The target is a group I intron endonuclease from Kurthia.

Target sequence: MDHRKELKEQYKEIKIEAGIYTITNTQSGDVYVGELNNLKRLNGIQFQLKTNTHNIKKLQADWNELGEGGFKFEVIEVIKQPETGYFDMKKELEKRQLHWIEQLSPAYNA

Starting nanobody, numbered sequentially along the chain: QVQLVETGGGLVQPGGSLRLSCTASGFNVLFKAMNWVRQAPGKGLEWLSGISGLVGRTSYADSVKGRFTISRDNAKNTLYLQMNSLQPDDTAVYFCARSLFSGYSRDLRRFGYWGQGTQVTVSS

Modelled complex:
Amino acid sequence: MDHRKELKEQYKEIKIEAGIYTITNTQSGDVYVGELNNLKRLNGIQFQLKTNTHNIKKLQADWNELGEGGFKFEVIEVIKQPETGYFDMKKELEKRQLHWIEQLSPAYNA
Amino acid sequence: QVQLVETGGGLVQPGGSLRLSCTASGFNVLFKAMNWVRQAPGKGLEWLSGISGLVGRTSYADSVKGRFTISRDNAKNTLYLQMNSLQPDDTAVYFCARSLFSGYSRDLRRFGYWGQGTQVTVSS
């Protein structure tokens, strides 16, 4: 078995995906729209909420009251990167986050 | 740009049913908190039902709970109100309205967009 080929296949399966996510209070329907340049870091966002260190005070307060079971995390868009040409991921994330803020009118972003 | 158009009102006998439709343009009904409100003759506005954006949590006023059902069809960009067991006290102009923010609210001052209304008349 070619060990190098196995490592390349494992490496191909490691994807760093940037995107837009939502956190929804399932009791109120209030939403927070965030962006991450690596969606695997959503676990870090959940950790901030669990440890009372999230920077959105109203979201943190509601999380402390309702607990993790009162919220739903969803990836709402994965950013597609063009094959050629200049691409600024930070700018694209800002653009797509603003789009979803317009679409959702998220109370936690207000 | 944002428009809400109610249809499906009309005359119905007591005990009957009607389904109201609210067709939206300029936004996606899946993403906004949507509401039904009515105004009976000589009375103020009464919130009836709401559905939150995304997760679609529904809520109902006690006066209609069990008889009315709010729903939405994302492919048609349309909000519905199924009304069963209608009584003369349900006679009113029925409006759909969009909340300003993502969560639902019974506070009518927080509704930023309204349809023109559709008349429902329940009489023998």

Every structure and binding outcome here is a computational prediction, and none comes from an assay.

Round 1 tries F101R in the binder's CDR3, where the phenylalanine rests against target A107 and A110. On this prediction, F101R would make binding stronger. The arginine stays against A107 and loses A110, so the contacts alone don't explain the gain. F101R becomes part of the parent sequence, the best design so far, on which each new variant is built.

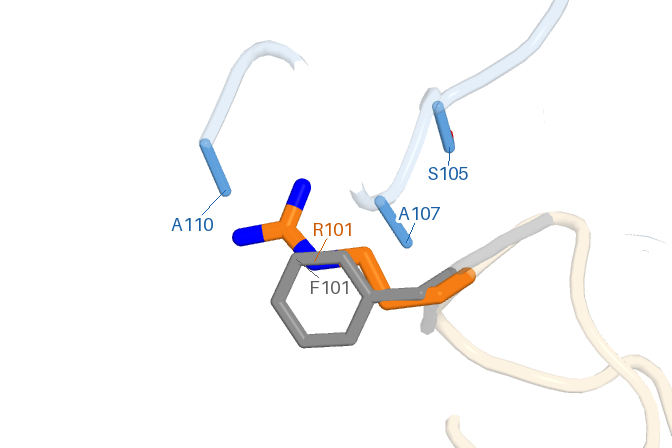
F101R near target S105, A107 and A110, with the old side chain in gray, the new one in orange and target residues in blue. Each close-up shows one of several predicted models, with close polar atoms joined by dashes; the text follows the consensus of the predictions, so the two can differ.

Round 2 moves one position along with S102L. The serine sits against target V31 and hydrogen-bonds to its backbone, while its own backbone bonds to that of target S105. With S102L in place, the binder is predicted to underperform the parent sequence by a wide margin. No reliable binding pose emerges. Leucine is larger and has no hydroxyl, so it probably fits poorly this close to the target's main chain.

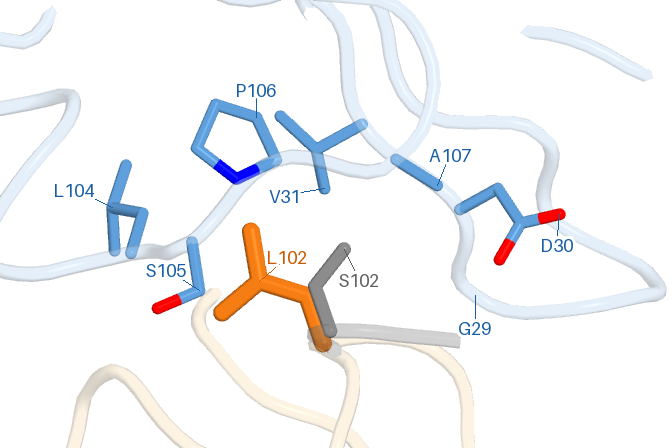
S102L beside target V31, L104, S105 and A107.

Round 3 tests K32I in CDR1. This lysine hydrogen-bonds to target S105 and to the backbone of target E102 and Q103. Following K32I, the binder is expected to hold the target far less tightly, and it can no longer be placed with confidence. E102 and Q103 lie near the end of a helix, where exposed carbonyls welcome a positively charged donor, a role isoleucine cannot fill.

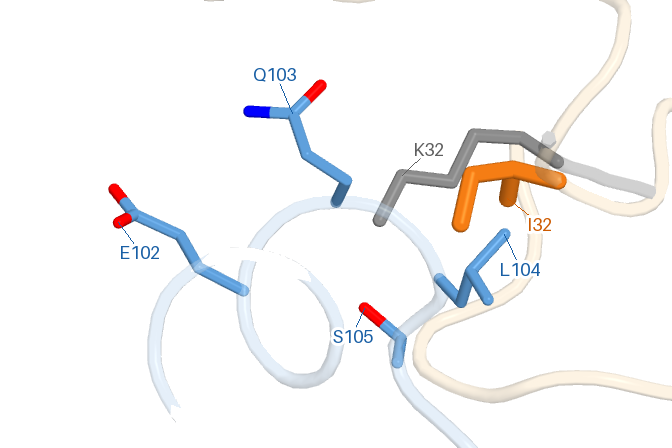
K32I beside target E102, Q103 and S105.

Round 4 combines R57S in CDR2 with Y104L in CDR3. The arginine hydrogen-bonds to the backbone of target T26 and leans on Q27, and the tyrosine shares a backbone hydrogen bond with target S28. Given these two mutations, predicted binding rises.

Both hydrogen bonds survive. The Q27 contact goes, but the new leucine settles against S28, and binder V55 reaches target K72. Binder S102 also trades its contacts with target V31 and S105 for bonds to the backbone of target L104. The added packing may be what helps, though this round cannot separate the mutations. Both join the parent sequence.

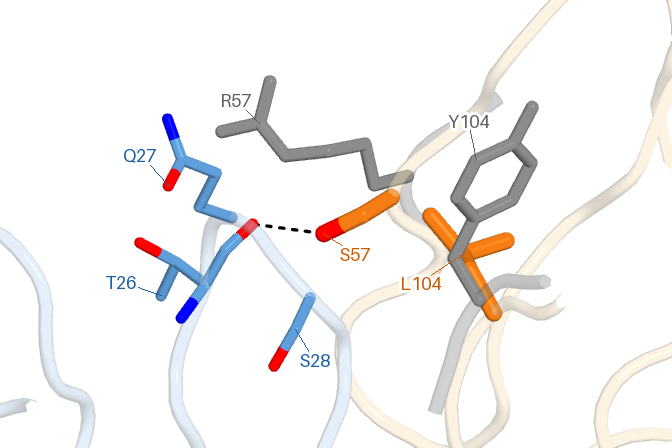
R57S and Y104L along target T26, Q27 and S28.

Round 5 pairs G103A with the reversion L104Y in CDR3. The glycine only grazes target S28, G29 and D30, while the leucine has its packing and backbone bond with S28. The modelled variant seems to bind far less strongly than the parent sequence, and its pose is uncertain. Earlier designs accommodated the tyrosine, so suspicion falls on alanine's extra methyl group, although that mutation is not tested alone.

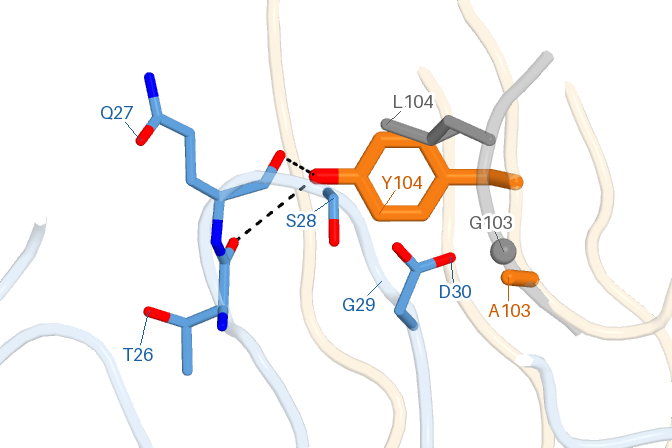
G103A and L104Y beside the target stretch from T26 to D30.

Round 6 replaces two binder serines with S57D and S102V. They hydrogen-bond to the backbone of target T26 and target L104, respectively. On this prediction, the pair would make binding much weaker. There is no dependable pose to inspect. Aspartate cannot donate a side-chain hydrogen bond as serine can, and valine adds a nonpolar branch, so either could be responsible.

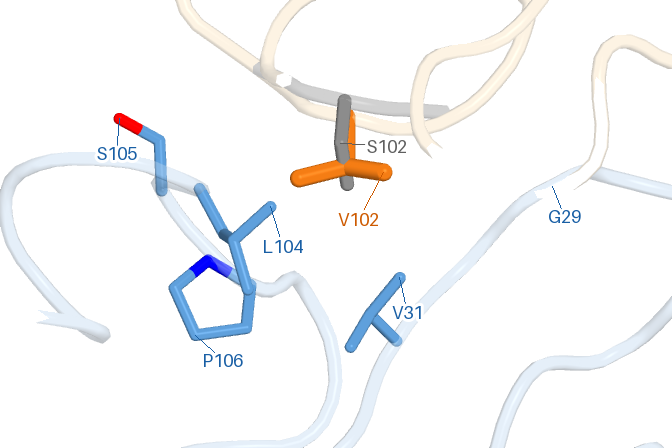
S102V laid onto the earlier design's pose, near target V31, L104 and S105.

Round 7 introduces two amides, K32Q and S57N. The lysine bonds to target E102, Q103 and S105, and the serine to target T26. With both in place, the binder appears in the prediction to fall far short of the parent sequence, with no convincing placement on the target. Glutamine can donate hydrogen bonds but lacks lysine's charge and reach. That is a plausible cause, though S57N may contribute.

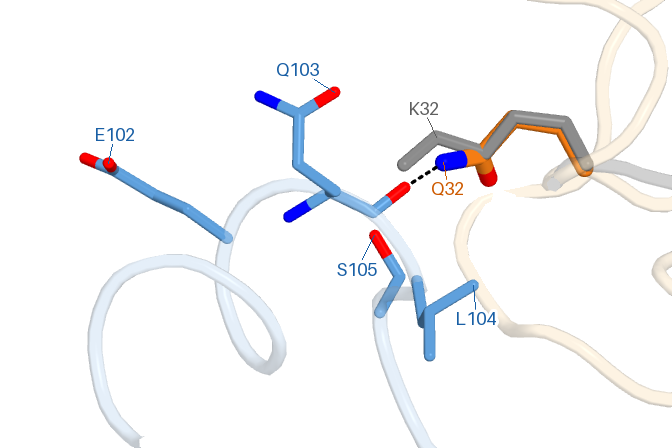
K32Q beside target E102, Q103 and S105.

Round 8 makes the reversion S57R, replacing the serine that bonds to the backbone of target T26. Following S57R, the binder is expected to bind about as tightly as the parent sequence, which keeps its serine.

The arginine lies against target Q27 and hydrogen-bonds there instead. Binder V55 loses target K72, and binder S102 shifts from target L104 to S105. Since serine and arginine do about equally well at position 57, the gain in round 4 most likely comes from Y104L.

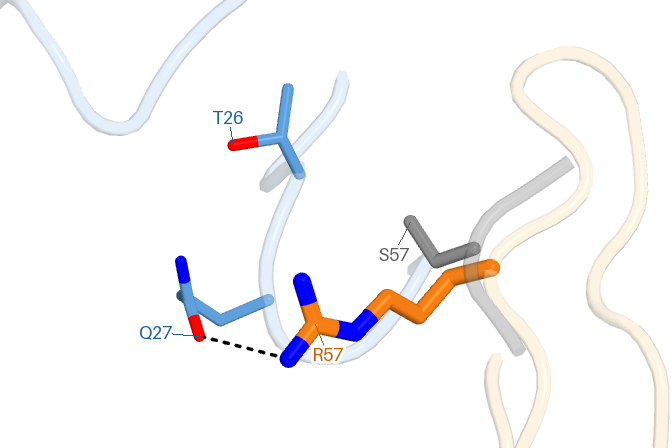
S57R next to target T26 and Q27.

Round 9 tries G103H, at the CDR3 glycine that skims target S28, G29 and D30. Given G103H, computed binding drops sharply, and no trustworthy pose remains. A residue with so little contact can look free to change, but glycine may be what lets this loop lie close to the target or adopt the bend it needs.

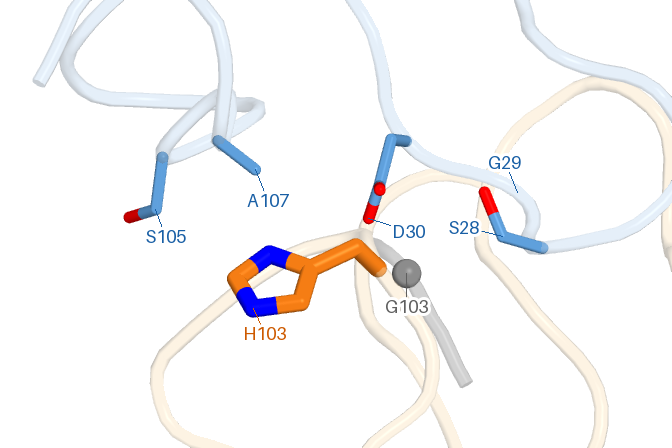
G103H among target S28, G29, D30, S105 and A107.

Round 10 tests S102H, at the serine that bonds to the backbone of target L104. It seems from the prediction that this variant binds far less strongly than the parent sequence. Its position on the target is unresolved. Histidine can form hydrogen bonds, yet it fails as leucine does, which suggests that size matters here and polarity alone is not enough.

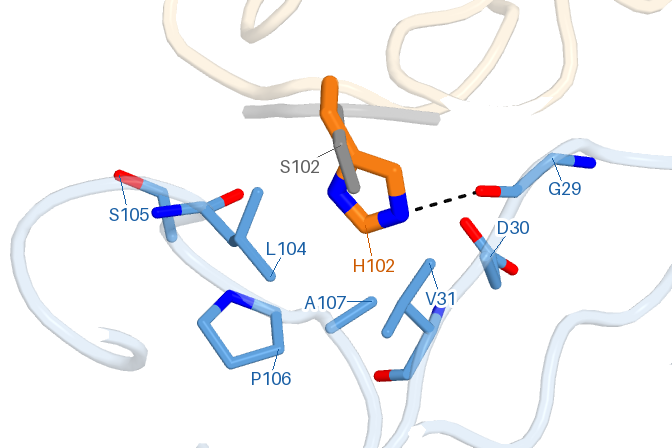
S102H beside target V31, L104, S105 and A107.

Round 11 makes L100Y in CDR3, where the leucine's backbone hydrogen-bonds to target S105. On this prediction, L100Y would make little difference to binding. Tyrosine keeps the same bond, probably because a main-chain contact asks little of the side chain. The parent sequence retains leucine.

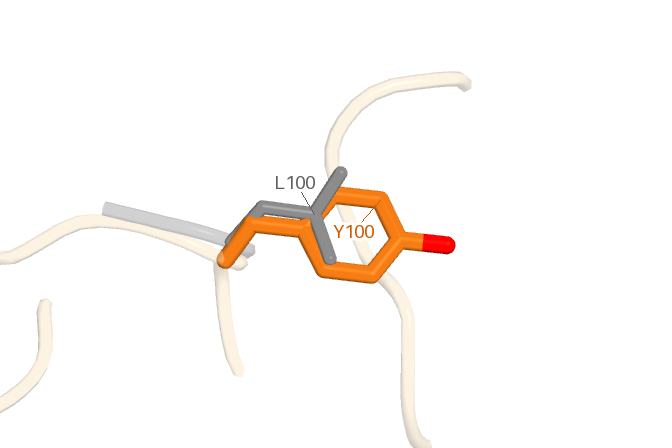
L100Y, with no target residue close enough to be drawn.

Round 12 tries L54I in CDR2. The leucine nestles against target T22, V31 and L104. With L54I in place, the binder is predicted to underperform the parent sequence badly. Of those partners, isoleucine keeps only target L104, and binder S102 loses its backbone-to-backbone bond with that same residue. Isoleucine has leucine's atoms but branches closer to the main chain, so this patch seems to select for shape as well as hydrophobicity.

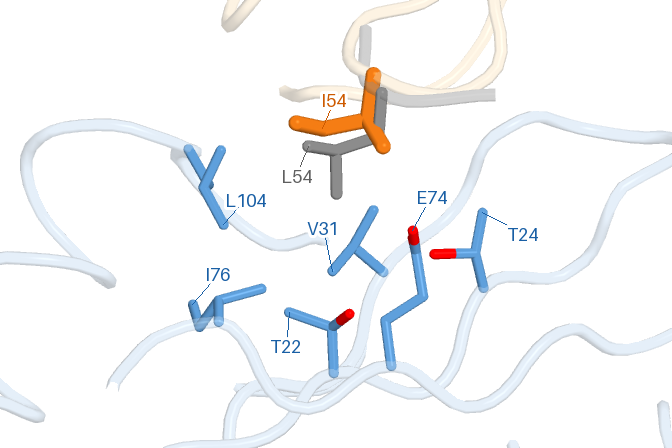
L54I among target T22, T24, V31 and L104.

Round 13 puts a charge into CDR3 with G103E, where the glycine lightly brushes target S28, G29 and D30. Following G103E, the binder is expected to bind much less tightly, and it finds no reliable pose. Repulsion from D30 could play a part, but histidine fails here too, as does the variant containing alanine. Lack of room or backbone strain would better explain all three.

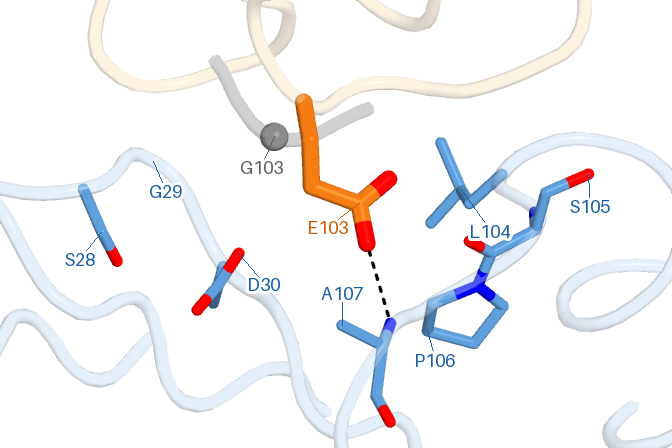
G103E near target S28, G29, D30 and S105.

Round 14 tests G53P, at a CDR2 glycine with no consistent contact with the target. Given G53P, predicted binding rises.

The proline makes only glancing contact with target G29, V31 and L104, but the surrounding interface adjusts. Binder K32 now rests against target Q103. Binder S102 gives up its bonds to target L104 and regains its packing and hydrogen bond with target V31, while binder L54 loses V31. Proline restricts the backbone, so it may hold CDR2 in a shape that suits the target. G53P joins the parent sequence.

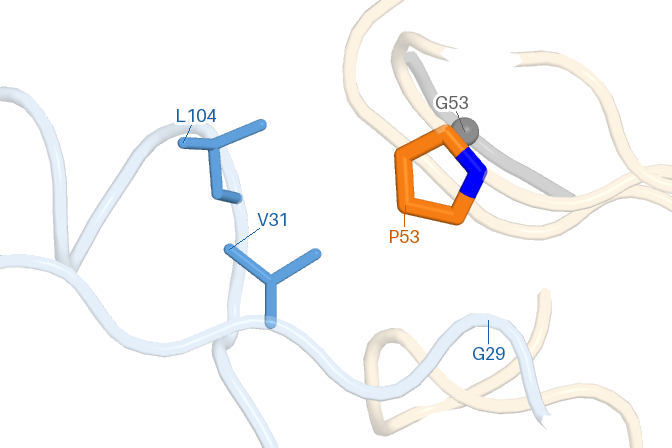
G53P near target G29, V31 and L104.

Round 15 changes the neighboring residue with S52N. The serine just brushes target G29. The modelled S52N variant seems to bind far less strongly than the parent sequence. Asparagine presses against G29, and binder G103 gains a backbone bond to it, but binder V55 loses target K72 and binder L104 no longer packs against target S28. The larger side chain may nudge both loops out of a better fit.

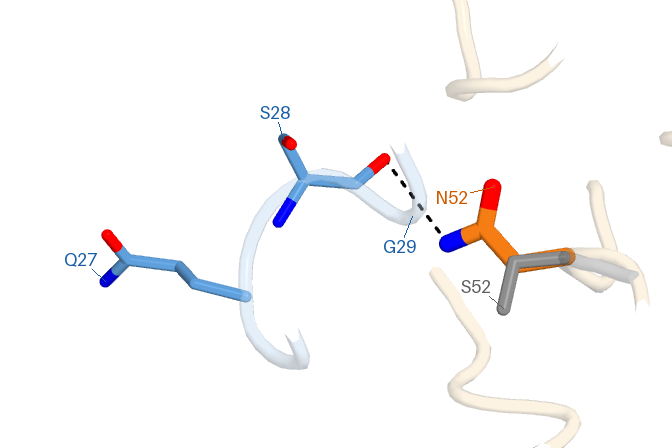
S52N beside target Q27, S28 and G29.

Round 16 combines K32R with F111M. The lysine bonds to target E102, Q103 and S105 and lies against Q103, while the CDR3 phenylalanine has no lasting contact with the target. On this prediction, the pair would make binding weaker.

Arginine keeps the hydrogen bonds but loses the packing against Q103. Methionine likewise makes no stable contact, and binder L54 regains target V31. Arginine's broad tip may fit less neatly, or methionine may support CDR3 less well, and this round cannot say which.

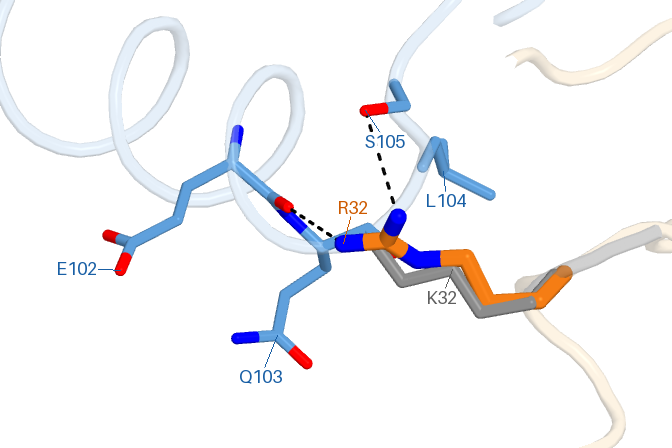
K32R beside target E102, Q103 and S105.

Round 17 tries P53N, replacing the proline that grazes target G29, V31 and L104. With P53N in place, the binder is predicted to trail the parent sequence. Asparagine and binder G103 both gain hydrogen bonds to the backbone of G29, while binder L104 loses its packing against target S28. As in round 15, closer contact with G29 apparently does not repay what is lost, which here may include proline's stiffness.

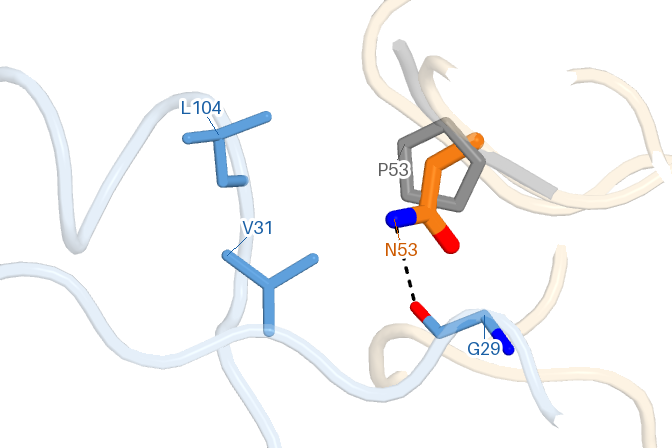
P53N near target G29, V31 and L104.

Round 18 makes K32N, at the lysine that engages target E102, Q103 and S105. Following K32N, the binder is expected to bind far less tightly. Asparagine scarcely reaches Q103, the hydrogen bonds disappear, and binder F31 loses its own contact with Q103. A short, neutral side chain seems unable to span the gap to the helix end.

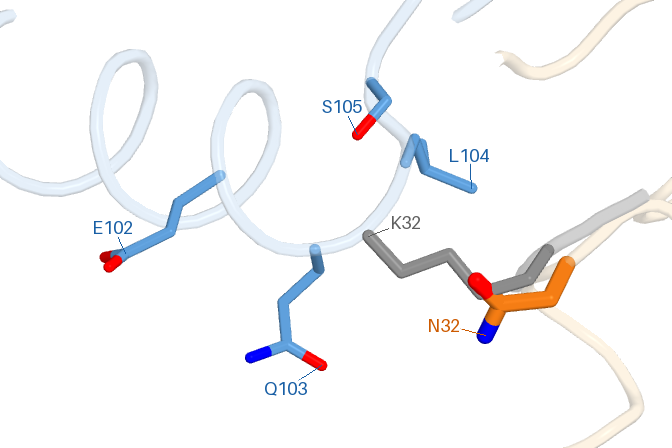
K32N beside target E102, Q103 and S105.

Round 19 pairs L54I with S102K. In the parent sequence, the leucine contacts target T22 and L104, while the serine sits against target V31 and bonds to the backbone of target V31, S105 and A107. Given both mutations, computed binding drops steeply, leaving no credible pose. L54I is already costly alone, and lysine probably overfills the serine's space, but their shares cannot be separated.

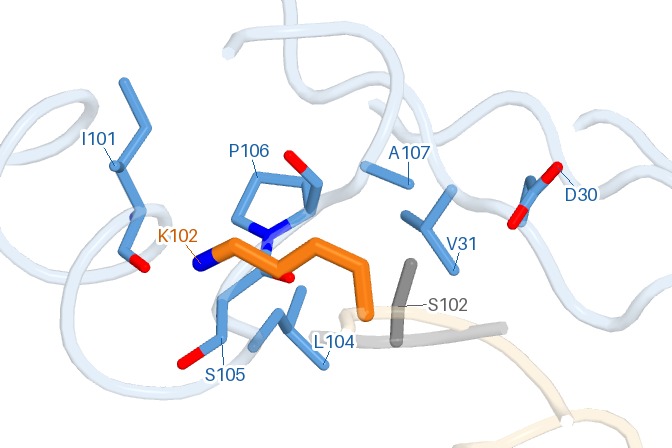
S102K laid onto the earlier design's pose, near target D30, V31, S105 and A107.

The best design overall is the one from round 14. It carries G53P, R57S, F101R and Y104L, has a confidently modelled interface, and is predicted to bind far better than the starting nanobody.

Final sequence: QVQLVETGGGLVQPGGSLRLSCTASGFNVLFKAMNWVRQAPGKGLEWLSGISPLVGSTSYADSVKGRFTISRDNAKNTLYLQMNSLQPDDTAVYFCARSLRSGLSRDLRRFGYWGQGTQVTVSS

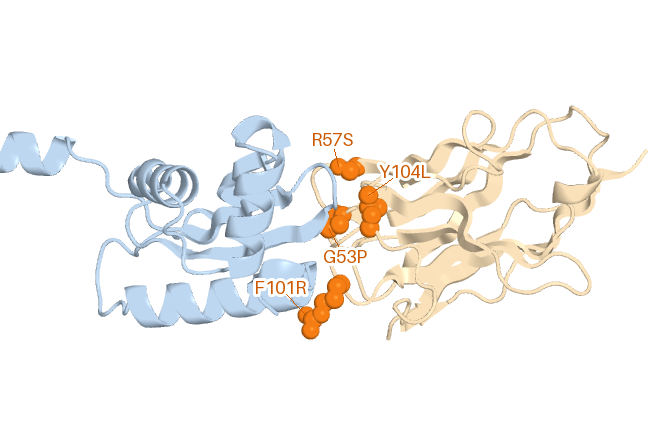
The whole final complex, with the target in pale blue, the binder in pale orange and the side chains that differ from the start as orange spheres.

So what does this target want from a binder? In CDR1, the predictions favor lysine at 32, long and positive enough to bond with target S105 and the backbone of E102 and Q103. Beside it, binder F31 covers target W100, Q103 and L104, although no round tests an alternative there.

In CDR2, they favor a small serine at 52, a rigid proline at 53 and leucine's particular shape at 54, against target T22 and L104. Binder V55, also never varied, extends that packing to target T24 and K72. Position 57 accepts serine or arginine.

In CDR3, they favor serine at 102 and glycine at 103, small residues that can lie close to the target's backbone, followed by leucine at 104 against target S28. Arginine is preferred to phenylalanine at 101 for reasons the contacts leave open, and position 100, which works through its backbone, takes leucine or tyrosine.

The predictions argue against adding bulk at binder positions 52, 102 or 103, putting a shorter, uncharged residue at 32, or moving the branch at 54. Extra hydrogen bonds to target G29 are no sure gain either, since both variants that make them lose packing elsewhere and are predicted to bind more weakly.